Side-chain edits in a nanobody designed against a MoaD/ThiS family protein

The site on this MoaD/ThiS family protein, from an unclassified Chloroflexota bacterium, posed a mixed chemical problem. Hydrophobic side chains on its strands lay beside polar and charged loop residues and a tail ending in glycines, so a binder had to cover nonpolar surface without stranding polar groups. All structures and outcomes described here were computed, and none was measured.

Target sequence: MIFHMTKEDVVHLTVEFTGIAKDIAGQKEILIEMASEDTYHHVVSRLAELYPNLVNILIAPDKKNFLSSNLFIINDEMTEPIFIMDKHPRDGDRLTLLSVMTGG

Starting nanobody: QVQLQESGGGLVQPGGSLRLSCAASGFTIEDYAVGWFRQAPGKEREFVAASRWKRGATNYADSVKGRFTISTDNAKNTVYLQMNSLNSGDTAVYYCAAWYVFDDDFGDKGLIFYWGQGTQVTVSS

Here is the predicted structure of the unmutated complex.
């Protein structure tokens, strides 16, 4: 009988920066590892740890949420924004951090 | 000028149904992702539903899945939200939205959002 501990599964994400976030981070993208049960809120917290200068610019002071008008998109063939931050990223996802512009 | 104009909100009893409409002008909705958001008093605006015309994919918040249906009529340039089995938790101002992601000439991505003015939905007995 094999004892299996699923809480230690790792998810590999690529986070791509755009605009001012790219300037602050000093790089186009980063590869990060997260636990499989981590949500997009946890990804924001990890970015706040790695890049403290994003806090109060794109990341809220709570280090769990973006300031309004910022979000991730999943940069795959669908290019879909992440509207529900309590969901879990999947292994191999490419997340692009965007600042939303209001049209008009 | 780009505009989104919602209609169809109102007062409804629990268990009832409403259909929201969102007429778009100044752009063609089939070139955009479109969706609905809502905001209850004292709460943040939250995602309800989205549709991607080219891909046929739809996405719903867990709290409305199975009860709400988003659809589009490209000939009328209009987005709909059919809301069934309404409950008090659905009381909110409902906003129509359209957005697209673009690639600029230098490899950066951008996201443009357009918002409607909102329509009130109130569920009360």
């Amino acid at each position: 009988m094999i004892f299996h501990m699923t809480k230690e599964d790792v998810v590999h994400l690529t986070v791509e920066f755009t605009g001012i976030a790219k300037d602050i981070a000093g790089q186009k993208e980063i590869l990060i590892e997260m636990a499989s049960e981590d949500t997009y809120h946890h990804v924001v917290s990890r970015l706040a740890e790695l890049y403290p200068n994003l806090v109060n610019i794109l990341i809220a002071p709570d280090k769990k949420n973006f300031l309004s008008s910022n979000l991730f998109i999943i940069n795959d063939e669908m290019t879909e924004p992440i509207f529900i931050m309590d969901k879990h990223p999947r292994d191999g996802d490419r997340l692009t951090l965007l600042s939303v512009m209001t049209g008009g | 000028q780009v505009q989104l104009q919602e209609s169809g909100g109102g007062l409804v009893q629990p268990g009832g149904s409403l259909r929201l409409s969102c007429a778009a002008s100044g752009f063609t909705i089939e070139d955009y992702a479109v969706g609905w958001f809502r905001q209850a008093p004292g709460k943040e605006r939250e995602f309800v539903a989205a549709s991607r015309w080219k891909r046929g994919a739809t996405n719903y918040a867990d709290s409305v899945k199975g009860r709400f249906t988003i659809s589009t009529d490209n000939a009328k340039n209009t987005v709909y939200l059919q809301m069934n089995s309404l409950n008090s938790g659905d009381t909110a101002v409902y906003y129509c939205a359209a957005w697209y992601v673009f690639d600029d000439d230098f490899g950066d991505k951008g996201l443009i959002f357009y918002w409607g003015q909102g329509t009130q939905v109130t569920v009360s007995s």

Residues were numbered sequentially along each chain, not by an antibody scheme. In the starting model, CDR3 ran along the target's tail, with CDR2 and the framework supplying further contacts. Each variant was compared with its parent, the best design up to that point.

The first variant changed CDR2 arginine 52 to glutamine and arginine 55 to leucine. Arg52 had rested against target Glu80, while Arg55 had no lasting contact. Together the edits were predicted to be affinity-neutral. Gln52 met target Met78 and Leu55 grazed Glu77, while binder Val101 traded target Ile73 and Thr79 for Met78. Gains and losses may have cancelled, and the parent stayed.

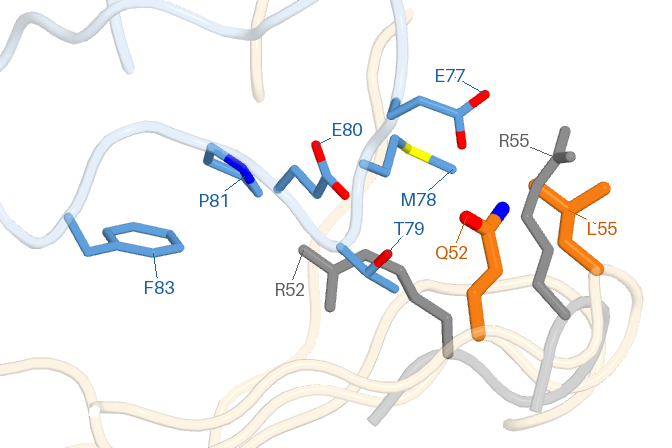
Arginine 52 to glutamine and arginine 55 to leucine near target Glu77, Met78 and Glu80, with old side chains gray, new ones orange and target residues blue. Dashes in these pictures mark polar contacts in a single prediction; the description keeps to bonds found in a majority of the models.

In CDR3, valine 101, which lay against target Ile73 and Thr79, was changed to threonine. After this edit the binder was expected to bind more loosely. Thr101 retained only Thr79, suggesting that a hydroxyl was a poor substitute for a methyl group beside the nonpolar Ile73.

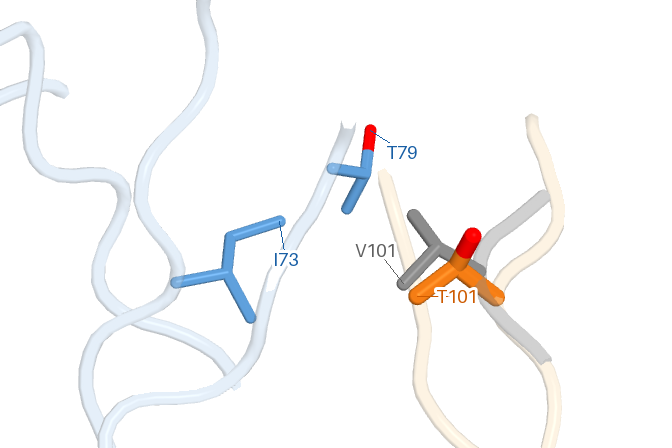
Valine 101 to threonine, with target Ile73 and Thr79.

Another CDR3 edit changed phenylalanine 113 to glycine. Its ring had contacted target Phe83 and Val100, and its backbone had hydrogen-bonded to those of Met101 and Gly103. Much predicted affinity was lost, and no reliable binding pose emerged. Removing the side chain probably uncovered the hydrophobic patch and loosened the backbone.

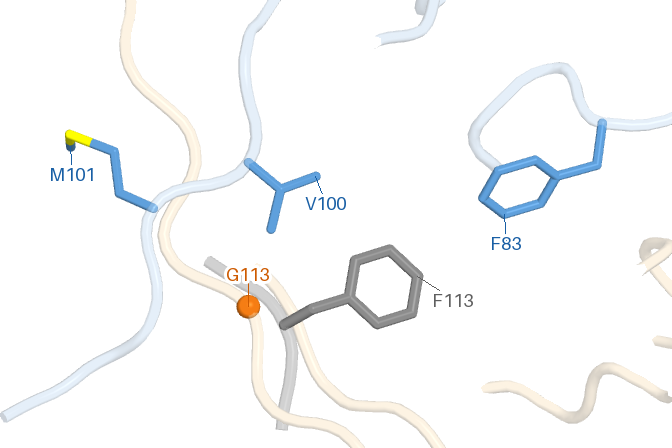
Phenylalanine 113 to glycine, with target Phe83, Val100 and Met101.

Phenylalanine 113 to glutamine placed an amide at the same patch. This variant seemed, in the model, to bind far less strongly than the parent, and its position on the target was uncertain. Length alone was apparently insufficient when the side chain ended in a polar group.

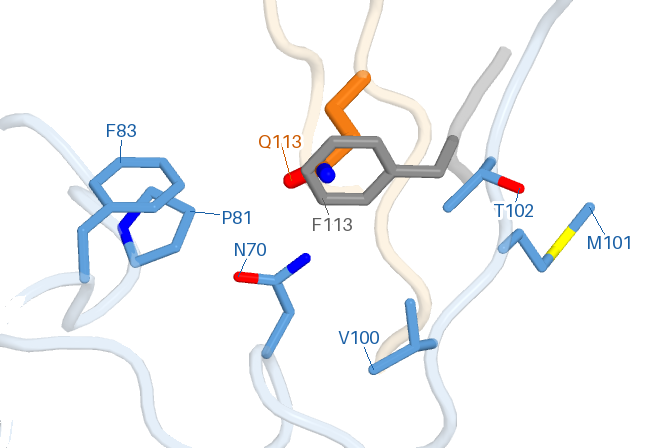
Phenylalanine 113 to glutamine, with target Phe83, Val100 and Met101.

Phenylalanine 113 to valine was combined with CDR3 lysine 109 to isoleucine; the lysine had touched target Asn75. The pair was computed to be affinity-neutral and was not kept. Val113 preserved the backbone hydrogen bonds and the contact with target Phe83, but not Val100, while Ile109 reached Leu98. The pose shifted, taking binder Phe47 and Trp99 off target Phe83. A smaller hydrophobe thus appeared tolerable at 113, at least alongside Ile109.

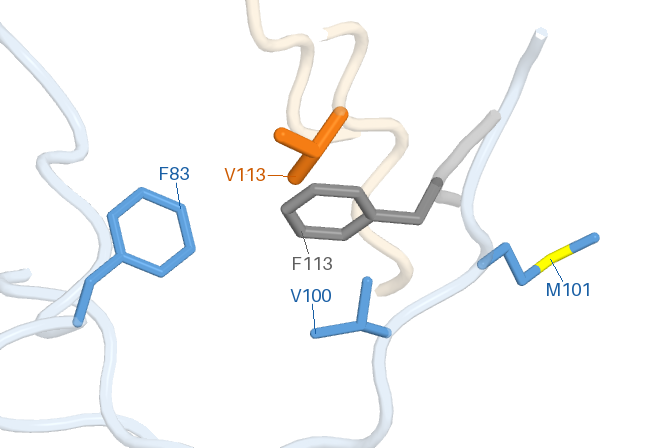
Phenylalanine 113 to valine, with target Phe83, Val100 and Met101.

Arginine 52 to serine was paired with CDR3 tyrosine 114 to glycine, replacing residues that had touched target Glu80 and Gly103, respectively. After these edits the binder was expected to bind much more loosely. No dependable complex was modelled. Both edits removed bulk from the interface, and their effects could not be separated.

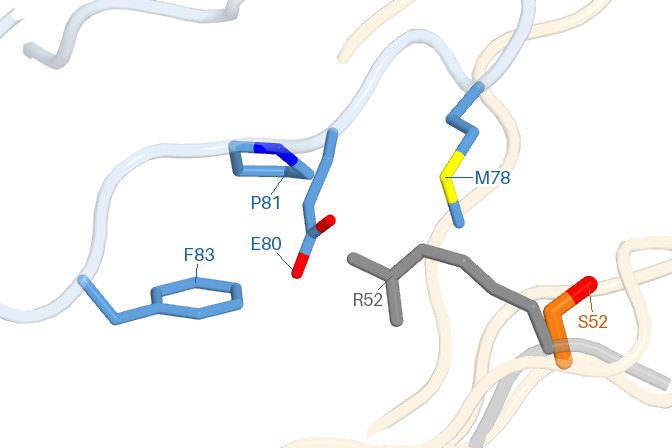
Arginine 52 to serine, laid onto the parent's pose, with target Met78, Glu80 and Pro81.

Lysine 109, the neighbor of target Asn75, was next changed to phenylalanine. A large amount of predicted affinity was lost, and the binder could not be placed with confidence. Since isoleucine had been tolerated in a paired variant, the ring's bulk was a likelier cause than the missing charge.

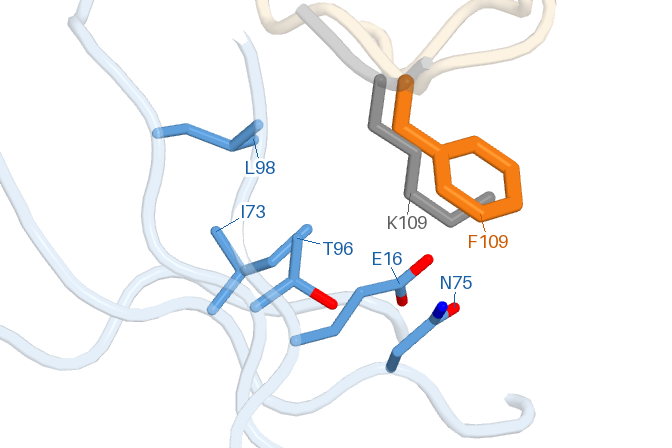
Lysine 109 to phenylalanine, with target Ile73, Asn75 and Leu98.

CDR3 leucine 111 was changed to proline. The leucine had nestled against target Leu71 and Val100 and formed a backbone hydrogen bond with Met101. The variant appeared in the prediction to bind far less strongly than the parent, with no trustworthy pose. Proline lacks an amide hydrogen and restricts the backbone, so it probably disrupted pairing with the target's strand.

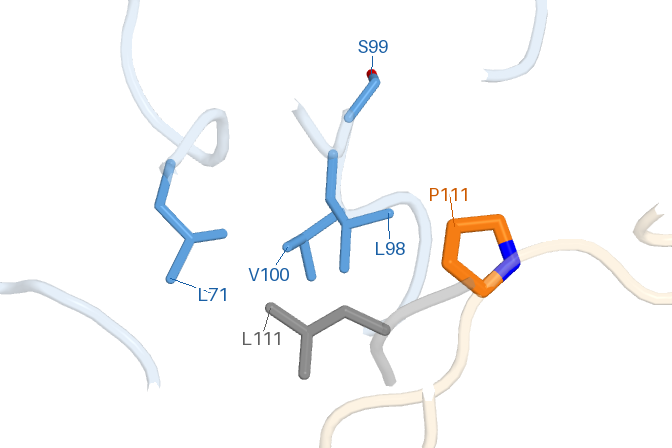
Leucine 111 to proline, with target Leu71, Leu98 and Val100.

Phenylalanine 113 to tyrosine added a hydroxyl to the ring facing target Phe83 and Val100. This was predicted to be an affinity-reducing edit, though less severe than glycine or glutamine. The pose was again uncertain. The hydroxyl may have been crowded or left without a polar partner.

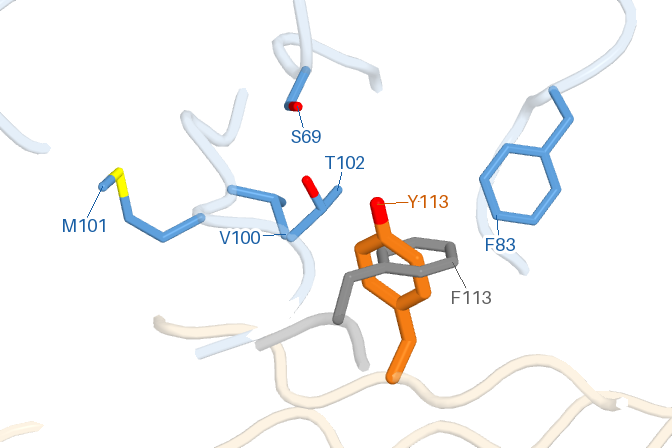
Phenylalanine 113 to tyrosine, with target Phe83, Val100 and Thr102.

Phenylalanine 113 to tyrosine was then combined with CDR3 aspartate 108 to tyrosine. The aspartate had formed a salt bridge with Lys22 on a target helix. With both edits, the binder was expected to bind much more loosely, and no convincing pose was found. The drop exceeded that for Tyr113 alone, consistent with an added cost for removing the charge pair.

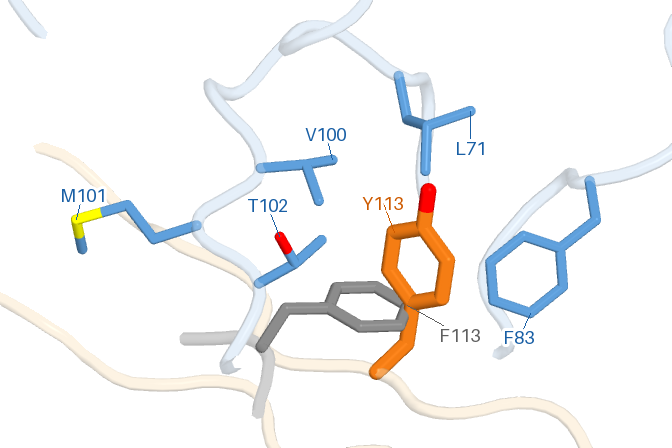
Phenylalanine 113 to tyrosine in the paired variant, with target Leu71, Phe83 and Val100.

Phenylalanine 113 to alanine left only a methyl group facing target Phe83 and Val100. Predicted affinity fell sharply, and the binding geometry was unresolved. Although nonpolar, alanine was probably too small to cover the patch.

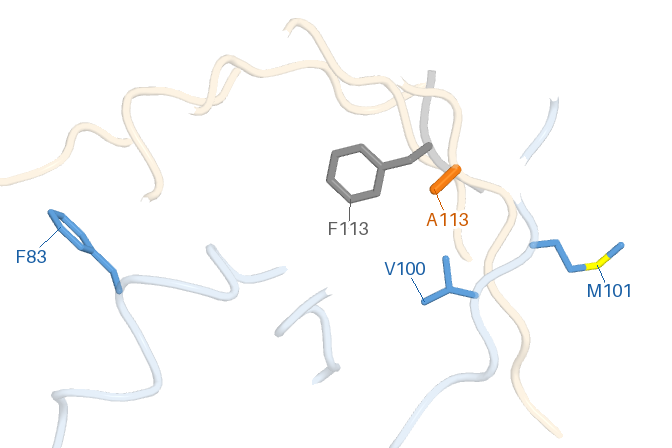
Phenylalanine 113 to alanine, with target Phe83, Val100 and Met101.

Arginine 52 to glutamine returned, now with CDR3 glycine 110 to valine. The arginine had contacted target Glu80, and the glycine had only brushed Leu98. The modelled variant seemed to bind more strongly than the parent and replaced it. Gln52 lay against target Met78 and Val110 against Met101, although binder Val101 lost Ile73. Valine plausibly added nonpolar contact and favored an extended backbone, but neither edit was tested alone.

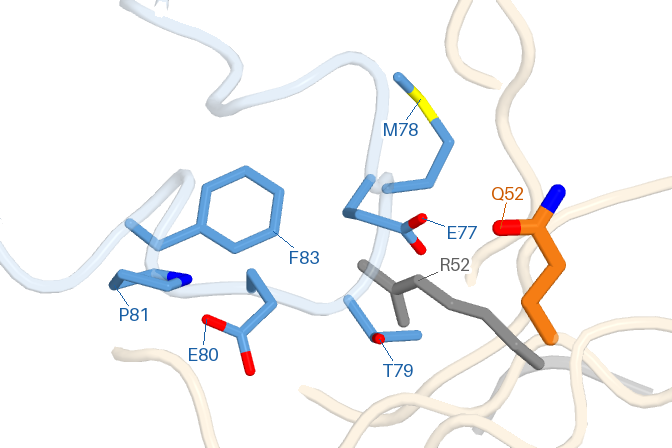
Arginine 52 to glutamine, with target Met78, Thr79 and Glu80.

In this new parent, valine 101 to phenylalanine was paired with valine 110 to tyrosine. The valines had touched target Met78 and Met101, respectively. The combination was computed to be affinity-reducing. Phe101 reached target Ile73 and Leu98, and Tyr110 met Ser99 and Met101, but binder Leu111 lost Leu98. The rings may have displaced existing packing, though neither could be singled out.

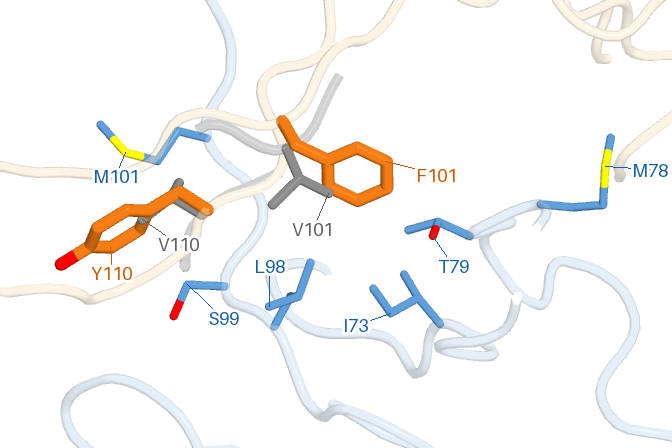
Valine 101 to phenylalanine and valine 110 to tyrosine, with target Ile73, Leu98, Ser99 and Met101.

Leucine 111 was then changed to methionine. In this parent it had contacted target Leu71, Leu98 and Val100, with backbone hydrogen bonds to Ser99 and Met101. After the edit the binder was expected to bind tighter, and the variant became the parent. Met111 kept target Leu71, Val100 and the Met101 bond and reached Pro81, while the Leu98 contact and Ser99 bond dropped out. Binder Arg55 also met target Met78. The longer, unbranched side chain probably fitted this hydrophobic surface better.

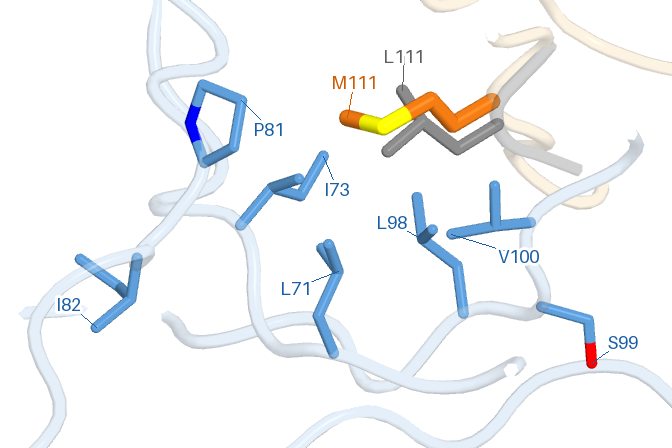
Leucine 111 to methionine, with target Leu71, Pro81 and Val100.

Phenylalanine 113, still against target Phe83 and Val100, was changed to methionine. Predicted affinity was gained, and the edit was carried forward. Met113 preserved both contacts and the backbone hydrogen bonds. Binder Met111 now also touched target Phe83 and Leu98, and binder Phe102 met target Met101. A flexible hydrophobe may have covered the patch while letting its neighbors settle closer.

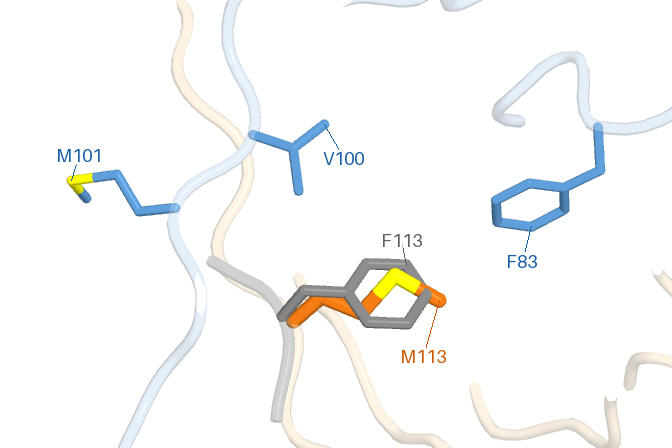
Phenylalanine 113 to methionine, with target Phe83, Val100 and Met101.

CDR3 phenylalanine 102, now resting on target Met101, was changed to lysine. The variant seemed, by prediction, to bind less strongly than the parent. Lys102 found no stable partner, and binder Lys109, Met111 and Ile112 lost target Asn75, Phe83 and Gly103, respectively. The ring had probably both covered the target methionine and helped to brace the loop.

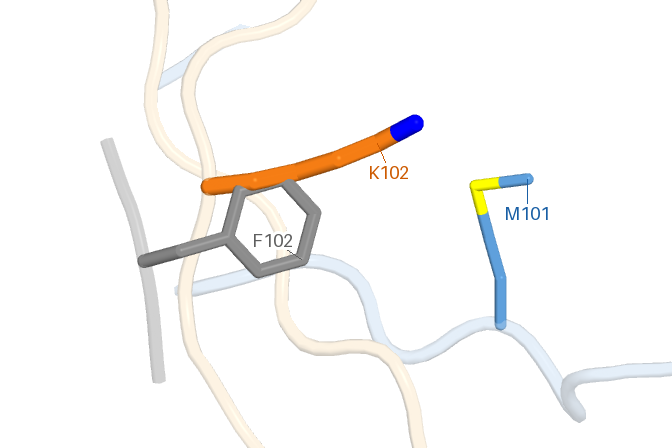
Phenylalanine 102 to lysine, with target Met101.

Methionine 111 to leucine was combined with CDR3 isoleucine 112 to phenylalanine. Met111 had spanned target Leu71, Pro81, Phe83, Leu98 and Val100, while Ile112 had touched Met101 and Gly103. The pair was predicted to be strongly affinity-reducing. Leu111 kept its backbone bonds but lost target Phe83, Leu98 and Val100, and Phe112 added Thr102. Reduced hydrophobic contact fitted the earlier preference for methionine, but the new ring may also have contributed.

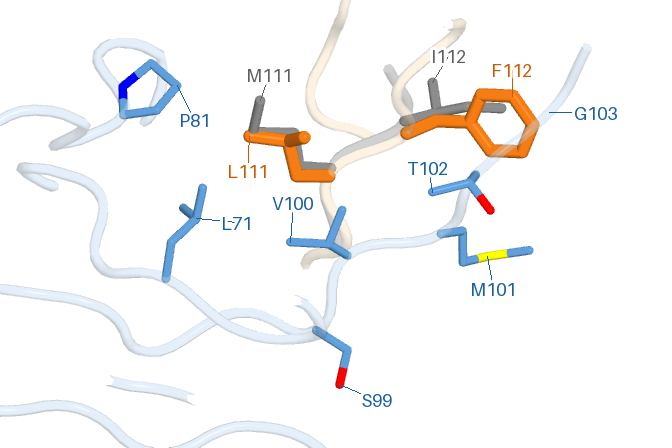
Methionine 111 to leucine and isoleucine 112 to phenylalanine, with target Leu71, Val100, Met101 and Thr102.

The best design overall carried arginine 52 to glutamine, glycine 110 to valine, leucine 111 to methionine and phenylalanine 113 to methionine. It was predicted to bind far better than the starting nanobody, with a confidently modelled interface.

Final nanobody: QVQLQESGGGLVQPGGSLRLSCAASGFTIEDYAVGWFRQAPGKEREFVAASQWKRGATNYADSVKGRFTISTDNAKNTVYLQMNSLNSGDTAVYYCAAWYVFDDDFGDKVMIMYWGQGTQVTVSS

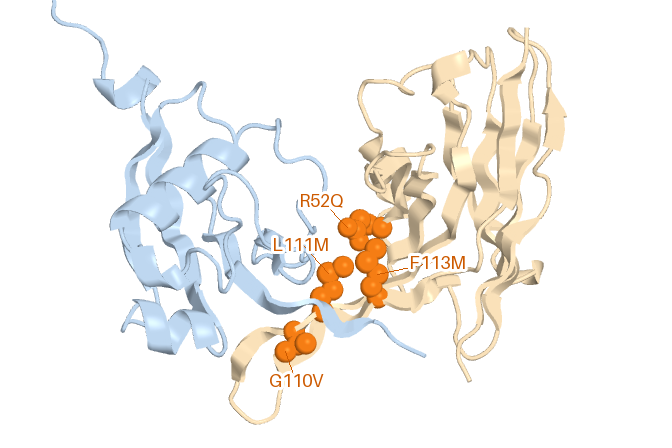
The final complex, with the target pale blue, the binder pale orange and side chains that differ from the start as orange spheres.

The predictions favored a CDR3 whose backbone paired with target Ser99, Met101 and Gly103 while its side chains covered the adjoining hydrophobic surface. Binder positions 111 and 113 carried this arrangement, and both did best with methionine, facing target Phe83 and Val100 and, from 111, Leu71, Pro81 and Leu98. Binder Phe37, Phe47 and Trp99 also surrounded target Phe83, although they were never varied. Around this core, the favored design placed Val110, Ile112 and Phe102 against target Met101, Val101 near Ile73, Gln52 beside Met78, Tyr114 on the terminal glycines and Asp108 opposite Lys22.

The predictions disfavored very small or polar side chains at binder position 113, proline at 111, phenylalanine at 109, threonine at 101 and lysine at 102. Variants with new aromatic rings at 101, 108, 110 or 112, or with 52 and 114 cut short, also fared worse, though only paired edits tested these. Flexible nonpolar side chains on an intact backbone pairing were favored over added bulk.